# Editing a nanobody against a DNA repair methyltransferase

The surface this nanobody covers has two neighboring parts: a strand near the target's N-terminus, and a helix with both polar and nonpolar side chains on show. The target is methylated-DNA--[protein]-cysteine S-methyltransferase from Alcaligenaceae.

Target sequence: MHLDYDFLSSKLGLILLATQHNTLCWLSLGEDKTVLLDELQQQYPRAVLQQNSLLNPIYAQALQQYFADATIPASLPLAPLGTPWQQRIWQELRKIPSGQHLSYSGLAERCGKPKAARAAASACAQNPISLFIPCHRIIAKSGALGGYRWGLDKKQWLLNWEKKDRA

Starting nanobody: EVQLVESGGGLVQPGGSLRLSCAASGRGFSTYIMGWFRQAPGKGRELVASIYPNGMLSYYPDSVEGRFTISRDNAKRMVYLQMNSLRAEDTAVYYCAAGSSGTGREYYYYWGQGTQVTVSS

Structure prediction before any mutation:
Amino acid sequence: MHLDYDFLSSKLGLILLATQHNTLCWLSLGEDKTVLLDELQQQYPRAVLQQNSLLNPIYAQALQQYFADATIPASLPLAPLGTPWQQRIWQELRKIPSGQHLSYSGLAERCGKPKAARAAASACAQNPISLFIPCHRIIAKSGALGGYRWGLDKKQWLLNWEKKDRA
Amino acid sequence: EVQLVESGGGLVQPGGSLRLSCAASGRGFSTYIMGWFRQAPGKGRELVASIYPNGMLSYYPDSVEGRFTISRDNAKRMVYLQMNSLRAEDTAVYYCAAGSSGTGREYYYYWGQGTQVTVSS
């Protein structure tokens, strides 16, 4: 398995992007390049990682669009690796519009397993492509943020950014 | 068709700071990725920072990360490089460049004439 990767700096910290066959399979956020690369290598222990400044530019362009107007191109190709259950959860996450949210139980219900809120939360926590698979759009029915891999301050920032009045 | 003029170079002590400026003229500044490259004697040009058109994404190589910060002001057509914690190995001619797509040198089409930065005790 061969993964090309590169880094971008943003107001949310460092962004690590990784592609397989020119398609994004990993997007993570953090403050330390070594930690981010170690996390990617732990996810794919047998992968050969190569830094590549010629990484497919559509993903940086999509990030630029998101930081401009909180939208992501509808047909952005993503190739997250996971179980059939994880893939179903991530597909439903992509259907949640910017500025809207669901509960974990609501997400599980949309996936045909209304009693599987904990399993849905686990799949969200294992989301390999942050931002473009918008697990930050899942909050508790009470309005509590729950968890977010990058911290609740970043989750709140993203939710506020997506609800910003632009009309 | 963008013309670029760098300023702010000079002599600075190790551990010191400098702020480079790049003034752009011509059309399309706000649509370009802007970058700072440096060239030490006998070496090729090396990217040290780049910034996407809306100013929200940037790139830094490991050698300068945490010490250098690129920024842009599209209304004033300016690009800046704040250089902190300078080291002797940062001594080079620094070039402002404008391009499209990606972070590789081959994506940059317009170049300034350069400004000298010398880090010496």

All structures and binding changes here are a model's predictions, not experimental observations. Residues are numbered sequentially along each chain, without an antibody numbering scheme.

At the start, the binder's CDR2 loop lies across the target's strand, around Ser9, and its helix, around Gln64 and Phe67. Each variant is built from and compared with the reference, meaning the best design so far.

## Y107M

The Y107M variant comes out about level with the reference in predicted affinity. Tyr107, in the binder's CDR3, rests against the target's Leu54, whereas methionine keeps no lasting contact. That small contact seems dispensable here, and the edit is not kept.

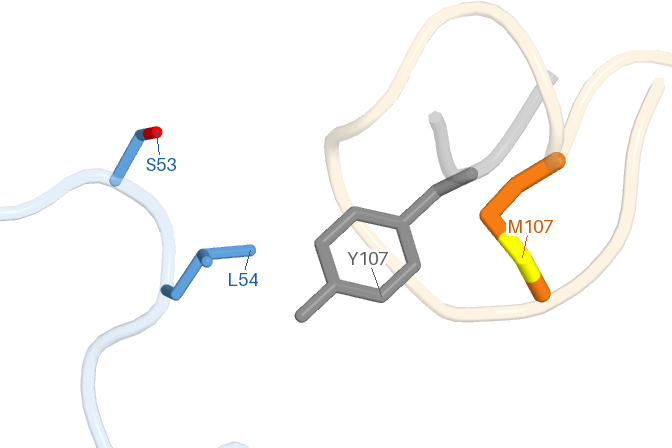
Y107M near the target's Ser53 and Leu54, with the old side chain in gray, the new one in orange and target residues in blue. Only one of the repeated predictions is pictured each time, with dashes for its possible hydrogen bonds; the text counts only contacts that most of the models share.

## P53G and M56Y

With P53G and M56Y, the modelled interface is likely worse than the reference's. In CDR2, Pro53 lies against the target's Gln64, and Met56 against Lys11 and Phe67. The variant cannot be placed reliably, so its contacts are unknown. Glycine may loosen the loop, or tyrosine may fit poorly where flexible methionine sat. Both are dropped.

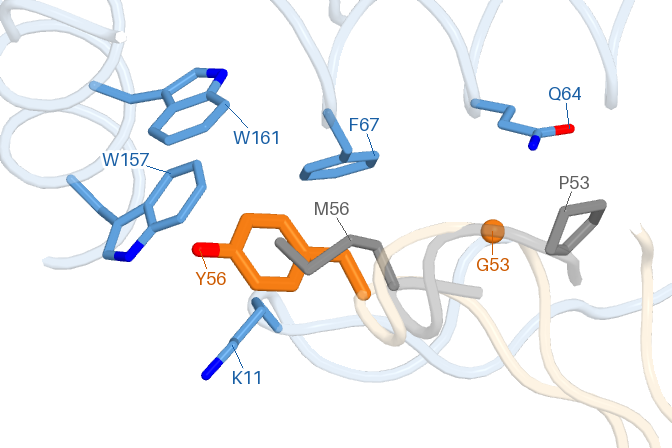
P53G and M56Y with the target's Lys11, Gln64, Phe67, Trp157 and Trp161.

## L57K and E106Y

The binder bearing L57K and E106Y is predicted to underperform the reference. Its Leu57, in CDR2, nestles among the target's Ser10, Leu63, Gln64 and Phe67, while Glu106 in CDR3 only grazes Leu54. No dependable binding mode emerges. Putting a charge into a largely nonpolar niche is the likelier problem, though the edits are not separated. Neither stays.

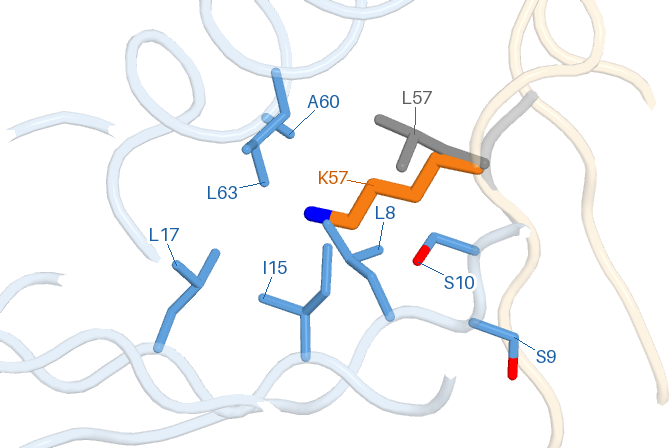
L57K, laid onto the earlier design's pose, near the target's Leu8, Ser10, Ile15 and Leu63.

## M56D

Carrying M56D, the binder is impaired in predicted binding, and methionine stays. The model cannot settle on a complex. Aspartate might seem a partner for the target's Lys11, but it is short and charged, and probably cannot replace methionine's nonpolar contact with Phe67.

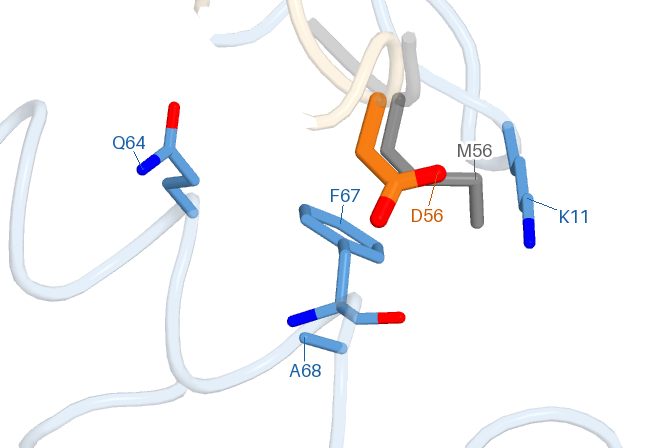
M56D with the target's Lys11, Gln64, Phe67 and Ala68.

## N54D and Y59A

With N54D and Y59A, both in CDR2, the binder is expected to bind worse than the reference. Its Asn54 hydrogen-bonds to the backbone of the target's Gln64, and its Tyr59 leans on Asp6. The variant's position is uncertain. Aspartate cannot donate a hydrogen bond as asparagine does, and alanine removes a ring, so either could be responsible. Both are discarded.

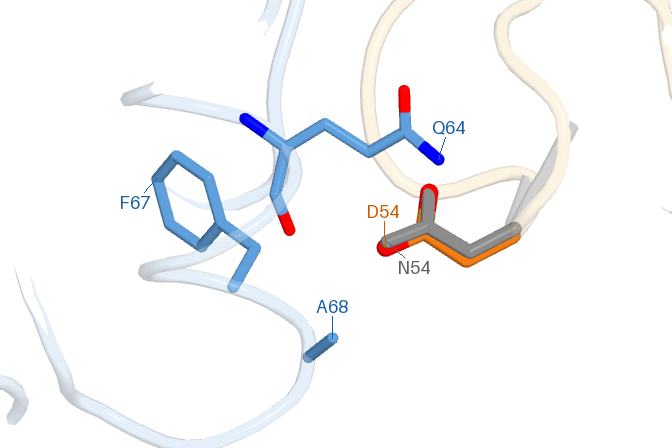
N54D with the target's Gln64, Phe67 and Ala68.

## N54F and M56L

Predicted binding worsens with N54F and M56L, and neither is kept. Phenylalanine lacks the amide that Asn54 offers the target's helix backbone, while leucine is nonpolar like Met56 but shorter and branched. With no trustworthy structure, we cannot tell which matters more.

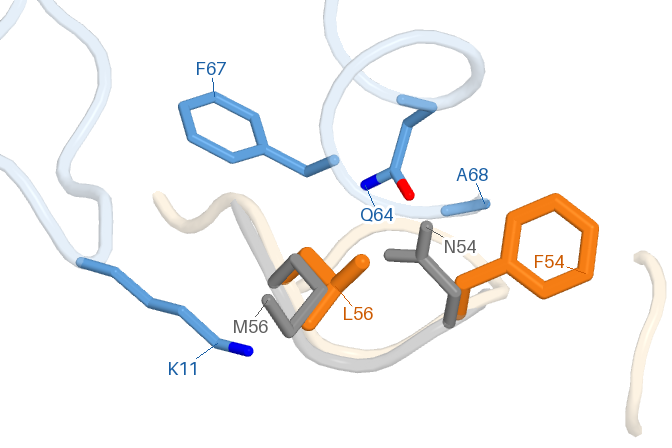
N54F and M56L with the target's Lys11, Gln64, Phe67 and Ala68.

## Y52D

The Y52D variant loses predicted affinity and is set aside. Tyr52, in the binder's CDR2, sits against Ala60 and Gln64 on the target's helix. Aspartate leaves the placement unresolved, plausibly because it trades nonpolar surface for a charge that is costly to bury.

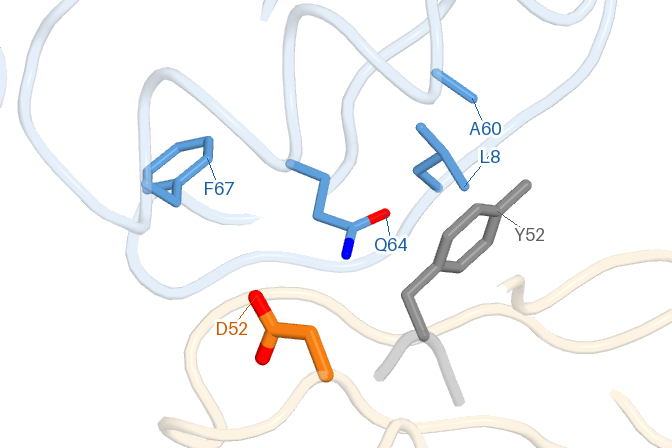
Y52D with the target's Leu8, Ala60, Gln64 and Phe67.

## L57V and T103I

The interface computed for L57V and T103I is likely poorer than the reference's, so both are dropped. The binder's Thr103, in CDR3, only brushes the target's Asp6 and Ser53. The model finds no convincing arrangement. Valine may be too short to reach Leu63 and Phe67 as Leu57 does, although T103I could also contribute.

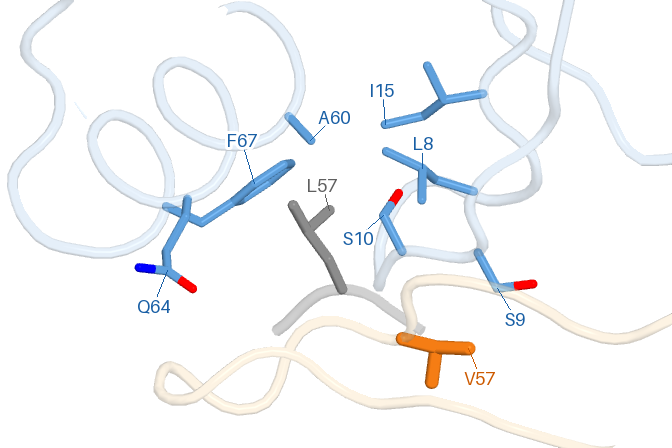
L57V, laid onto the earlier design's pose, near the target's Leu8, Ser10, Gln64 and Phe67.

## Y52W and L57F

The binder bearing Y52W and L57F falls short of the reference in predicted binding. Both edits enlarge CDR2 side chains that face the target's Gln64, and the complex is left ill-defined. Crowding is a reasonable guess, and neither edit is retained.

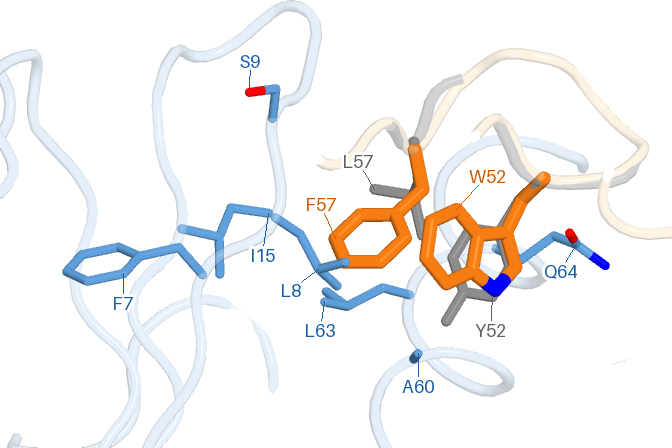
Y52W and L57F, laid onto the earlier design's pose, near the target's Leu8, Ala60, Leu63 and Gln64.

## Y52I

Carrying Y52I, the binder is greatly improved in predicted binding and becomes the reference. Where tyrosine met the target's Ala60 and Gln64, isoleucine meets Gln64 and Phe67, and the nanobody shifts.

Its neighbors gain contacts too. The binder's Asn54 now hydrogen-bonds to the backbone of Phe67, while Met56 forms a backbone-to-backbone hydrogen bond with Lys11 and reaches Trp157. A compact nonpolar side chain apparently lets the whole loop seat better.

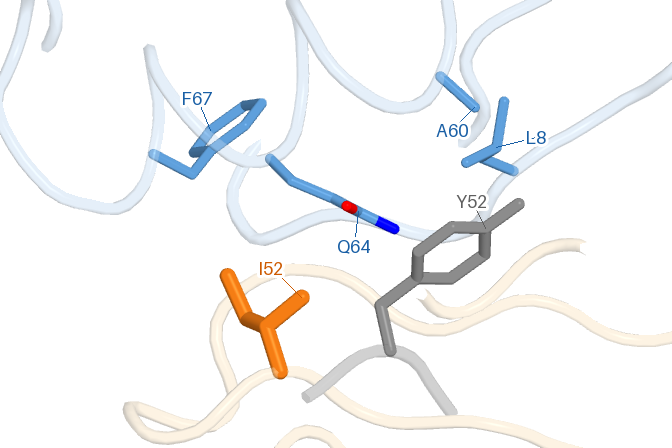
Y52I with the target's Leu8, Ala60, Gln64 and Phe67.

## I52T

With I52T, the binder is predicted to bind far worse than the reference, so isoleucine stays. The contacts with the target's Gln64 and Phe67 give way to an uncertain placement. Threonine branches like isoleucine but is smaller and polar, suggesting that this spot needs enough nonpolar surface as well as a compact shape.

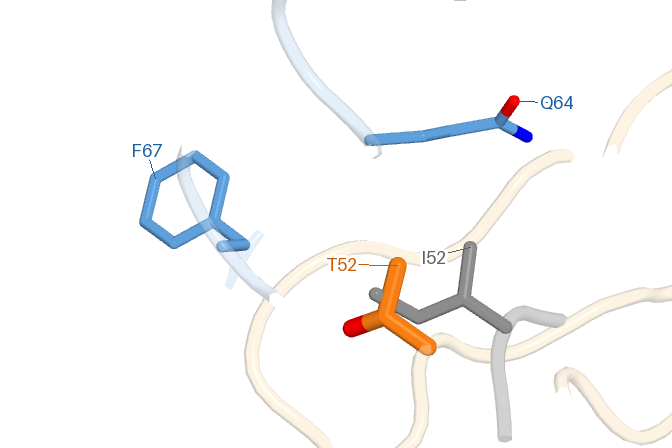
I52T with the target's Gln64 and Phe67.

## Y59Q

Modelled binding weakens with Y59Q. In the reference, the binder's Tyr59 both lies against and hydrogen-bonds to the target's Asp6. Glutamine touches Leu8 instead, which apparently does not make up for losing Asp6. Tyrosine is retained.

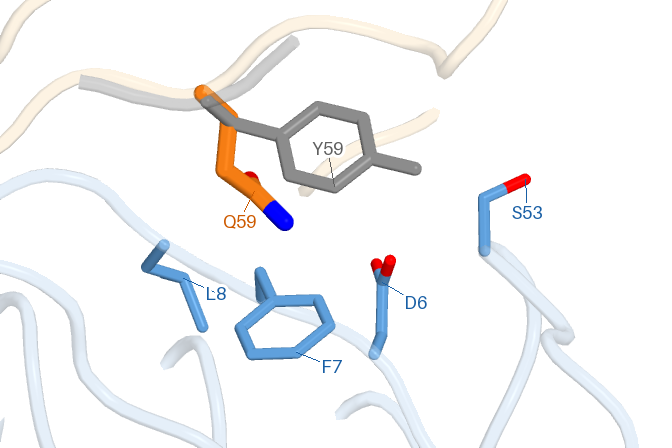
Y59Q with the target's Asp6, Phe7, Leu8 and Ser53.

## M56A and S101T

The variant with M56A and S101T shows a large loss in predicted affinity and is not kept. The binder's Met56 by now touches the target's Lys11, Phe67, Trp157 and Trp161, whereas Ser101 in CDR3 only skims Gln61 and Gln64. The variant has no reliable placement. Emptying that aromatic patch is the probable cause, though M56A is not tested alone.

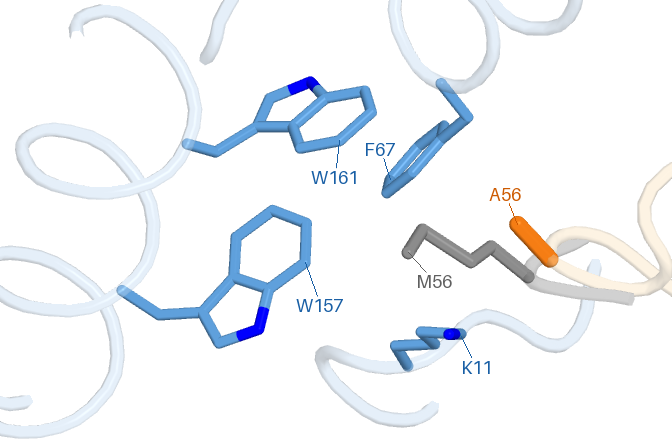
M56A with the target's Lys11, Phe67, Trp157 and Trp161.

## I33V and S100T

With I33V and S100T, the modelled interface is likely better than the reference's, and both edits carry forward. In CDR1, Val33 hardly touches the target's Gln64, just like the isoleucine before it. In CDR3, Ser100 made only a glancing contact with Gln64, but Thr100 hydrogen-bonds to it through its own backbone. That bond may explain the gain, but either edit could have helped position the loop.

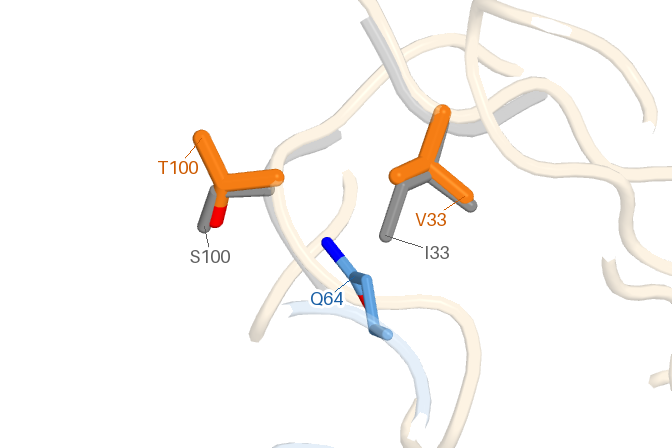
I33V and S100T with the target's Gln64.

## S58L and G102Y

The binder bearing S58L and G102Y is expected to underperform the reference. In CDR2, Leu58 keeps serine's backbone pairing with the target's Ser9 and adds packing there. In CDR3, Gly102 was only just in touch with Gln64, while Tyr102 forms a backbone hydrogen bond to it and lies against Leu8 and Ala60. These added contacts do not explain the loss, and both edits are dropped.

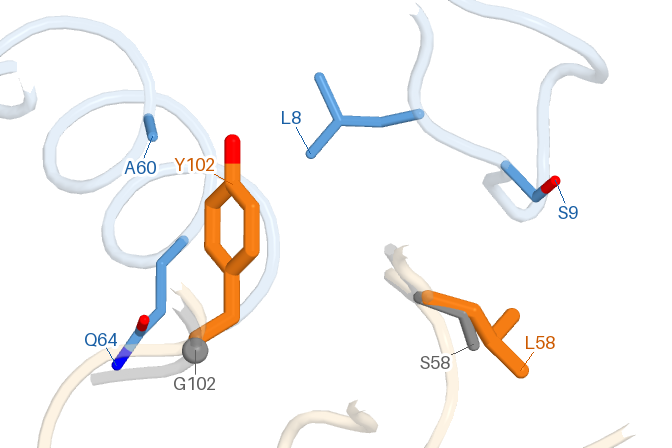
S58L and G102Y with the target's Leu8, Ser9, Ala60 and Gln64.

## G102A

Carrying G102A, the binder is improved in predicted binding and becomes the reference. Glycine's faint contact with the target's Gln64 becomes a hydrogen bond from the Ala102 backbone. Tyrosine made such a bond too, so alanine's merit may be that it steadies the loop with little added bulk. The tyrosine variant also carried S58L, however, which clouds the comparison.

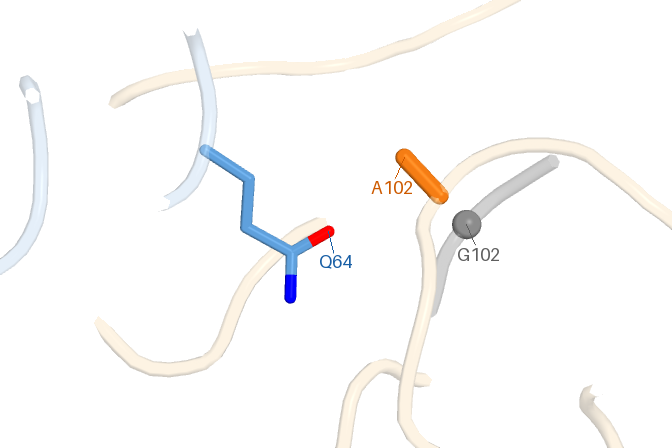
G102A with the target's Gln64.

## The final design

The best design combines I33V, Y52I, S100T and G102A. It is predicted to bind far better than the starting nanobody, and its interface is modelled with confidence.

Final sequence: EVQLVESGGGLVQPGGSLRLSCAASGRGFSTYVMGWFRQAPGKGRELVASIIPNGMLSYYPDSVEGRFTISRDNAKRMVYLQMNSLRAEDTAVYYCAAGTSATGREYYYYWGQGTQVTVSS

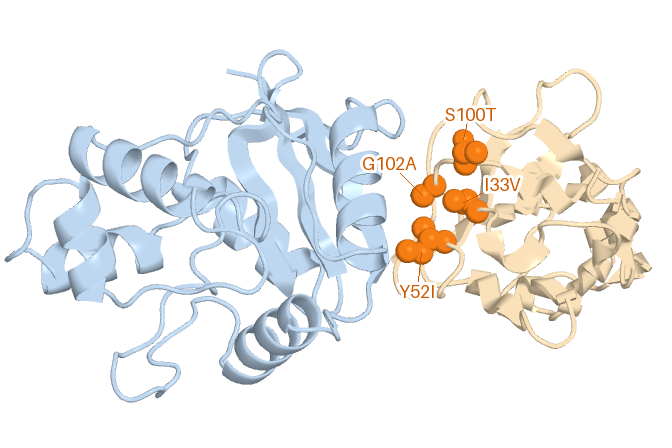
The final complex, with the target in pale blue, the binder in pale orange and side chains that differ from the start as orange spheres.

## What this target wants

The predictions favor an interface carried by CDR2. Binder position 52 does best with compact, nonpolar isoleucine against the target's Gln64. Met56 supplies a long, flexible chain for Phe67, Trp157 and Trp161, and Leu57 fills the space between strand and helix. Around them, Asn54 bonds to the Phe67 backbone, the Ser58 backbone pairs with Ser9, and Tyr59 offers Asp6 a ring and a hydrogen bond. Support for Asn54 and Leu57 is less direct, since they are only changed alongside other residues.

In CDR3, the predictions favor the small residues Thr100 and Ala102, whose backbones bond to the target's Gln64. They argue against aspartate at binder positions 52 and 56, threonine at 52, glutamine at 59 and, more tentatively, adding charge or bulk at 57.